Biochemist: What is the target, and where is the site?

Structural biologist: It is a cyanobacterial RNA-binding protein, and the site lies mainly on its helices. All structures and binding effects here are computational predictions, not measurements.

Biochemist: The target sequence is MTSDTKLQRGQQWLEKLMKLSGLPSKVDARGNGDGYWLTIDASELTPEQISTTIGANGRVLDSIQYLANSILNIGKSDEEQAAYTVELNGYRLERQEELRERARQIAEQVRSSGEEREIASLSSAERRQMHTFLKEDGDLETFSQGQEPNRHLVVRLRG

The starting binder, an 84-residue miniprotein, is MSRRSRRKLREAIRLMQPFFREDVRDYNPEDRERAFKRIERAKKLAREFLEETEGDPEVPEPVREMARIMLKFLDAAAEELRRQ

Folding the sequences together gives this model.
Amino acid sequence: MTSDTKLQRGQQWLEKLMKLSGLPSKVDARGNGDGYWLTIDASELTPEQISTTIGANGRVLDSIQYLANSILNIGKSDEEQAAYTVELNGYRLERQEELRERARQIAEQVRSSGEEREIASLSSAERRQMHTFLKEDGDLETFSQGQEPNRHLVVRLRG
Amino acid sequence: MSRRSRRKLREAIRLMQPFFREDVRDYNPEDRERAFKRIERAKKLAREFLEETEGDPEVPEPVREMARIMLKFLDAAAEELRRQ
Repeated sequence: MTSDTKLQRGQQWLEKLMKLSGLPSKVDARGNGDGYWLTIDASELTPEQISTTIGANGRVLDSIQYLANSILNIGKSDEEQAAYTVELNGYRLERQEELRERARQIAEQVRSSGEEREIASLSSAERRQMHTFLKEDGDLETFSQGQEPNRHLVVRLRG
Repeated sequence: MSRRSRRKLREAIRLMQPFFREDVRDYNPEDRERAFKRIERAKKLAREFLEETEGDPEVPEPVREMARIMLKFLDAAAEELRRQ
């Protein structure tokens, strides 16, 4: 299955979902090194519709993305599968930048103090993202500790 | 999440797949009746999934919200069929 076919399948699927959900909107589908991005055109949506479609902490948008990856990949071979990201109104990119900035601030705190820091109130996905950001420079180590819902990330200097 | 609950969610998803590629407005009466039965089965499985996973910390909330979205989609598909 070609990249164009995977983009078309994702685009058509999401447009149909939006139409049947009472929110007819066009979907822009683009591939890059991070996989297949399906961006819902926000220009046809009211602010309330955008907020509802994203949901608290992105919960609804994450659910739509989970459904996309479930439906579009079911029964496909490993080569035919695609990793889809569903985006609306810049939500994913803004959240990624917020987490990157938070990682930068925490790294500075650890480097300047020499003391480890604990970061609570992160989802499992956010802990993985922070882990990735904090490993970039090589002078820090991170690990998760505790049990959900109290699981947290520990950041410290690599010895 | 239990193997049974995971299976129910997967089967509900499989039952929904034709509605993303087909225009239900083109169905003949026999196809419409089969579609209603398919919709009712998928809704039952999604509702059972939600009931069985209520309060289960091992089931991510986006997965449960996905099941709720599936129910809304299935209701919309059934309404579209009735208009024909």

In which direction does I69Y push binding?

Structural biologist: Downward, by prediction. Binder Ile69, in helix 3, rests against target Ser63. With tyrosine, no reliable pose emerges, suggesting too little room for the ring.

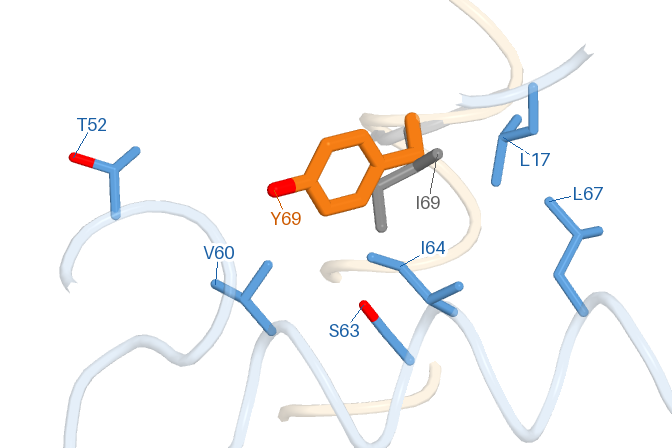
I69Y near target Val60, Ser63 and Ile64, with the old side chain gray, the new one orange and target residues blue. In every panel, a dashed line is a polar contact in that particular model; a bond that most other predictions lack is treated as absent in the text.

Biochemist: What is the expected binding outcome of P62L?

Structural biologist: Probably diminished binding. Binder Pro62, in helix 3, lies against target Asp62 and makes a backbone hydrogen bond to Ser63. Leucine keeps both and adds packing against Ser63, so the contacts don't explain the decline.

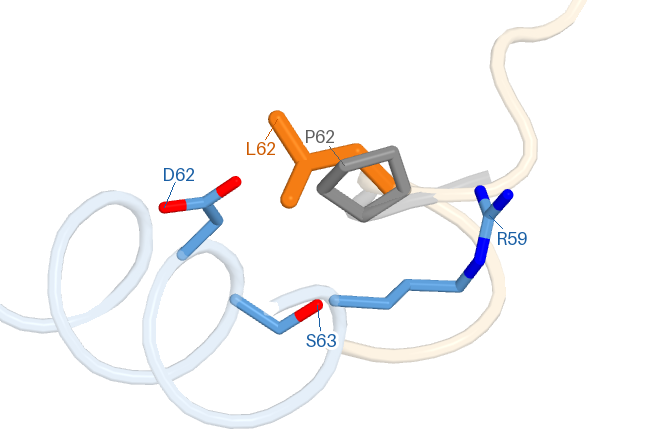
P62L with target Arg59, Asp62 and Ser63.

Biochemist: Does binding get worse or better with P62H+A77V?

Structural biologist: Better, most likely. Binder His62 keeps proline's contacts and reaches target Tyr66, perhaps because the rings pack well together. Val77, also in helix 3, grazes target Leu20, where alanine had no lasting contact. Binder Arg14 gains target Ile74, and binder Met66 gains target Ser63 as Ile69 loosens from it. Neither replacement can take sole credit, and this design becomes the parent.

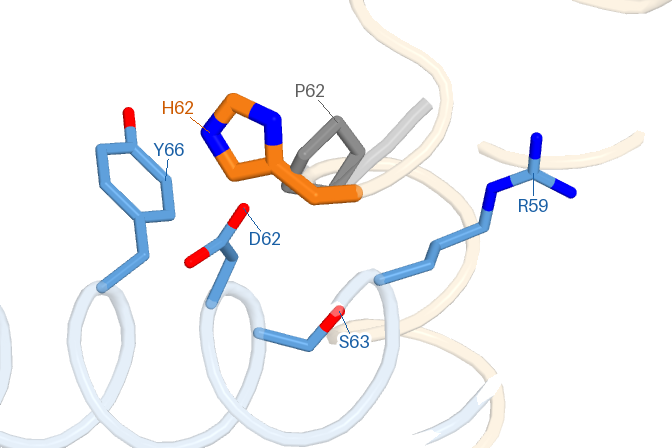
P62H with target Asp62, Ser63 and Tyr66.

Biochemist: Which way does affinity move with M16L+F20Y+V77L?

Structural biologist: Sharply downward in the prediction, with no dependable pose. In the parent's helix 1, Met16 has no stable contact, while Phe20 nestles among target Trp13, Lys16, Leu17 and Ile71. A hydroxyl may suit that largely greasy patch poorly, but either new leucine could also be responsible.

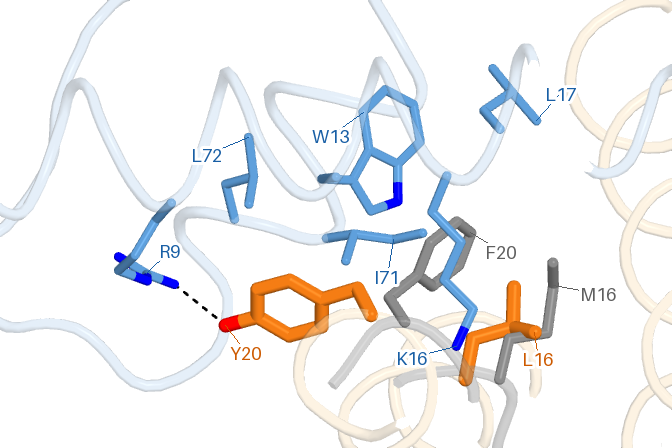
F20Y and M16L with target Trp13, Lys16, Leu17 and Ile71.

Biochemist: In which direction does F19Q+I69H push binding?

Structural biologist: Far downward, as modelled. The parent's Phe19, in helix 1, makes a backbone hydrogen bond to target Lys16, and its Ile69 brushes target Val60, Ser63 and Ile64. The new design has no convincing placement. Histidine may crowd that spot, though Gln19 could share the blame.

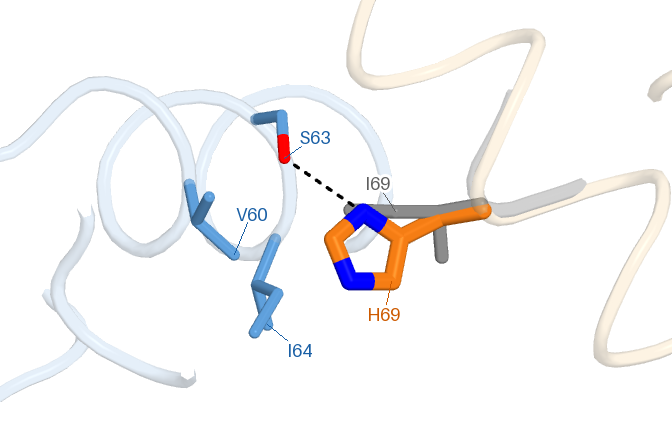
I69H with target Val60, Ser63 and Ile64.

Biochemist: What is the expected outcome of I69R?

Structural biologist: Probably much diminished binding, again without a trustworthy pose. Binder Ile69 contacts the target only lightly, yet a long, charged side chain seems ill suited beside target Val60 and Ile64.

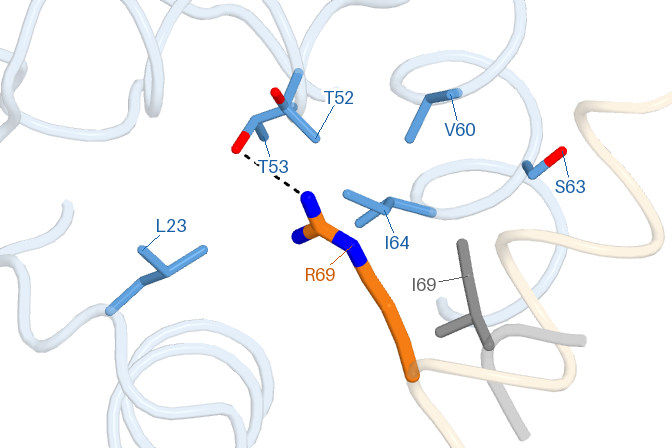
I69R with target Thr52, Val60, Ser63 and Ile64.

Biochemist: Is binding worse or better with R14I+F20Y+A76G?

Structural biologist: Worse, most likely. In binder helix 1, Ile14 keeps arginine's contact with target Ile74. Tyr20 holds target Trp13 and Ile71 but trades Lys16 and Leu17 for Leu72. In helix 3, Gly76 only skims target Leu20, which alanine packed against. Those losses may outweigh gains elsewhere, such as binder Glu80 meeting Leu20.

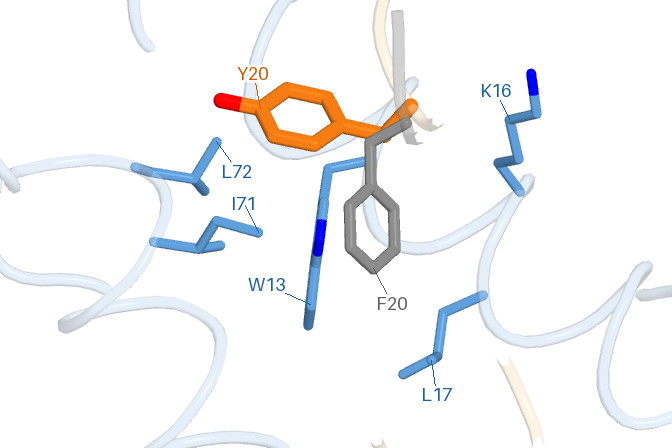
F20Y with target Trp13, Lys16, Leu17, Ile71 and Leu72.

Biochemist: Which way does affinity move with R10V+R14A?

Structural biologist: Downward, the prediction says. In binder helix 1, Arg10 grazes target Ile74 and Arg14 packs against it. Valine loses touch and alanine hardly reaches, while binder Gln17 loses its hydrogen bond to target Ile71's backbone. Reaching this target loop may take longer side chains.

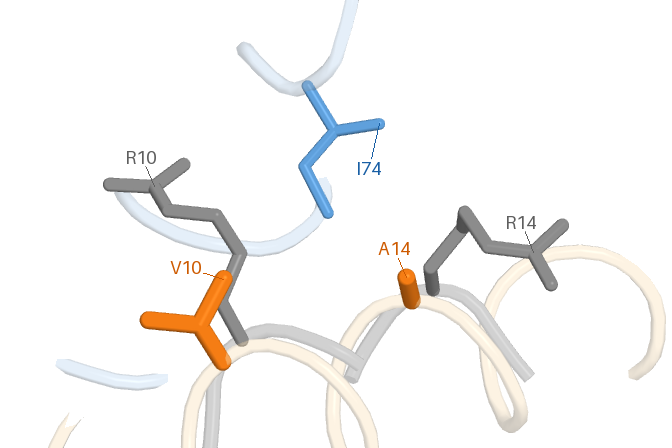
R10V and R14A with target Ile74.

Biochemist: In which direction does I13L push binding?

Structural biologist: Upward, by prediction. In binder helix 1, leucine lies against target Ser70 and Ile71 just as isoleucine did, and binder Arg14 actually loosens from target Ile74. The contacts don't explain the gain, though leucine generally suits helices better. This becomes the parent.

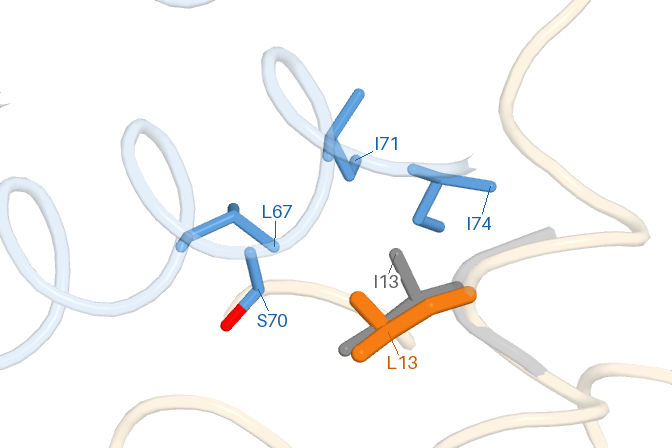
I13L with target Leu67, Ser70, Ile71 and Ile74.

Biochemist: What is the expected outcome of E58N?

Structural biologist: Probably unchanged binding. Neither side chain in this binder loop steadily meets the target. Binder Leu13 slips off target Ser70 at no apparent cost, and the parent stays.

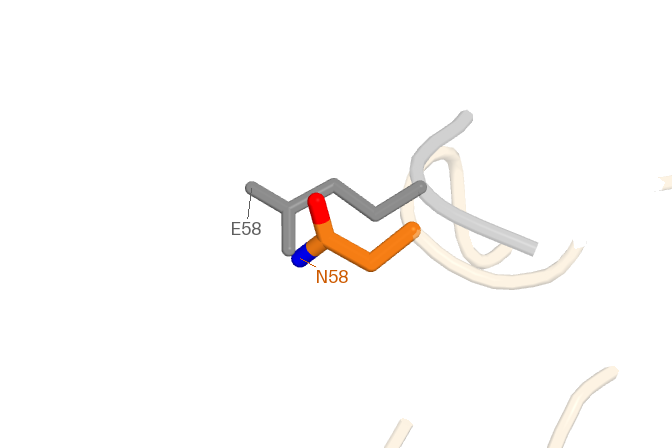
E58N, with no target residue close enough to draw.

Biochemist: Does binding get worse or better with E80I?

Structural biologist: Much worse, most likely. In binder helix 3, isoleucine only brushes target Leu20, as glutamate did, and binder Ala76 loses its packing there. That hardly explains so large a drop, but the added hydrophobicity buys no closer contact.

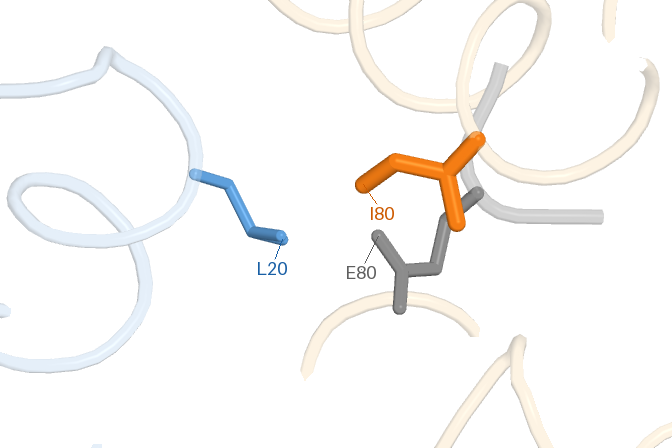
E80I with target Leu20.

Biochemist: Which way does affinity move with R14W+A76E+V77W?

Structural biologist: Downward, as computed. Binder Trp14 covers target Ile74 and Gly75, improving on arginine's light touch. But Glu76 gives up alanine's close contact with target Leu20, and Trp77 gets no more grip than valine. Binder Phe20 also loses target Leu17, and the backbone hydrogen bonds from binder Phe19 and Glu22 to target Lys16 vanish. The added bulk may shift the binder.

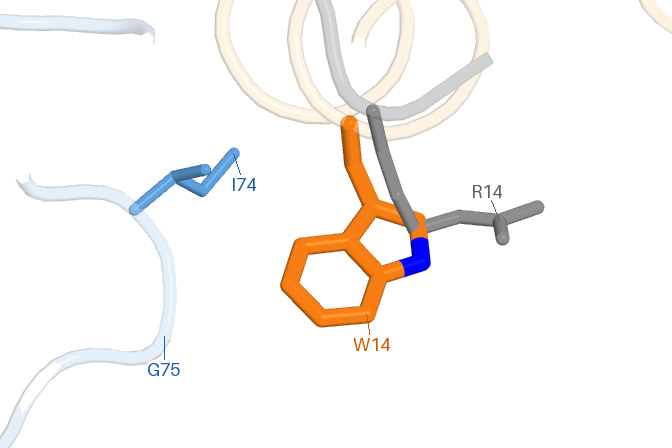
R14W with target Ile74 and Gly75.

Biochemist: In which direction does D26E+D31Q push binding?

Structural biologist: Nowhere; it is predicted to stay put. Binder positions 26, in a loop, and 31, in helix 2, have no lasting target contact before or after. The parent is kept.

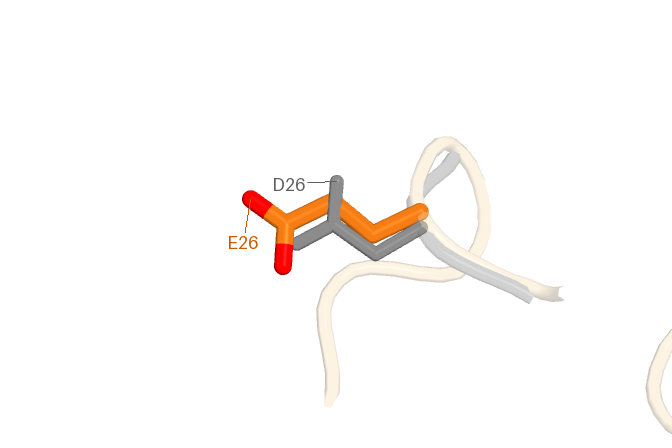
D26E, with no target residue near enough to show.

Biochemist: What is the expected outcome of F19L+F20L+I69F?

Structural biologist: Probably greatly diminished binding, with no credible pose. The parent's Phe19 backbone bonds to target Lys16, its Phe20 fits against target Trp13, Leu17 and Ile71, and its Ile69 meets target Ser63. Leucine may underfill the Phe20 patch and a ring may crowd position 69, but the effects can't be separated.

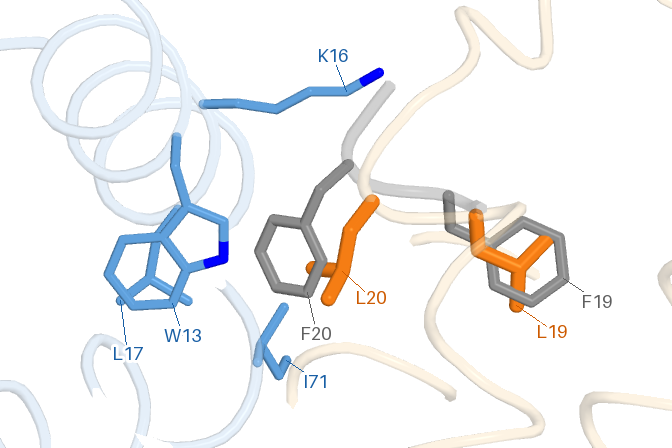
F20L and F19L laid onto the parent's pose, with target Trp13, Lys16, Leu17 and Ile71.

Biochemist: Is binding worse or better with E58N+M66A+R83A?

Structural biologist: Better, most likely. In binder helix 3, Ala66 keeps methionine's contacts with target Ser63, Tyr66 and Leu67. Binder Leu9 takes up target Tyr66 as His62 leaves it, while binder Ile69 gains target Leu67 and Arg14 regains Ile74. The smaller residue may let the helices settle closer. Binder positions 58 and 83 remain without steady contact, and E58N alone was neutral, but R83A could contribute. This design is carried forward.

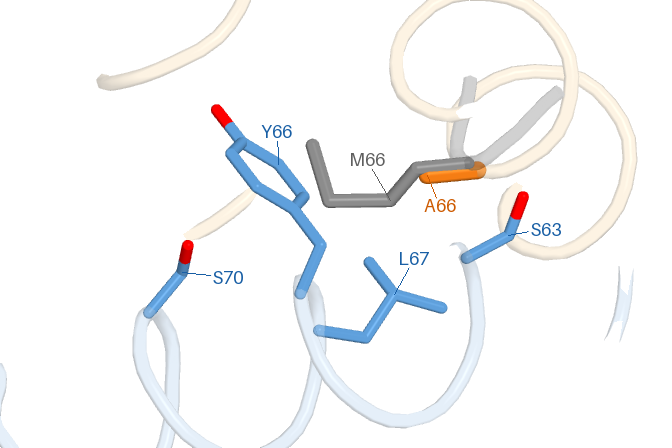
M66A with target Ser63, Tyr66, Leu67 and Ser70.

Biochemist: Which design is best overall?

Structural biologist: That one, combining I13L+E58N+P62H+M66A+A77V+R83A. It has a confidently modelled interface and is predicted to bind far better than the start. Its sequence is MSRRSRRKLREALRLMQPFFREDVRDYNPEDRERAFKRIERAKKLAREFLEETEGDPNVPEHVREAARIMLKFLDAVAEELRAQ

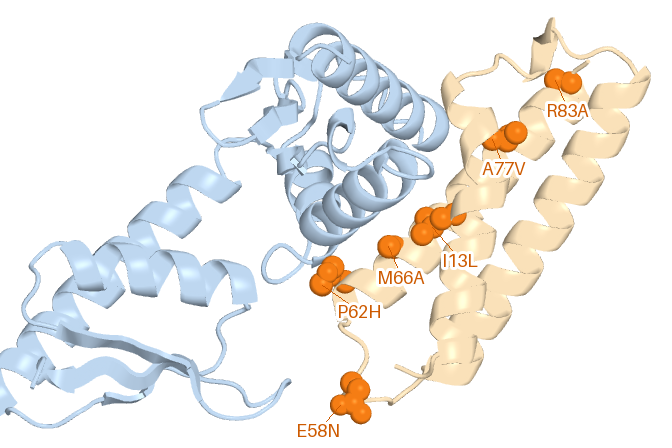
The final complex, with the target pale blue, the binder pale orange and side chains differing from the start as orange spheres.

Biochemist: So what does this target want from a binder?

Structural biologist: The predictions favor a largely hydrophobic face on binder helices 1 and 3. Helix 1 offers Phe20 to target Trp13, Lys16, Leu17 and Ile71, and Leu13 to Ser70 and Ile71. Binder Gln17 hydrogen-bonds to target Ile71's backbone, and the long Arg14 reaches Ile74.

On helix 3, they favor His62 beside target Asp62, a small Ala66 against target Tyr66 and Leu67, and Ala76 against target Leu20, though these are judged only in combinations. Binder Ile69 and Met70 cover target Leu67, while binder Phe73 meets target Leu17 and Leu20.

They argue against rings or arginine at binder position 69, leucine at 62 and isoleucine at 80. Less certainly, they disfavor replacing Phe20 or Ala76, or shortening Arg10 and Arg14 together.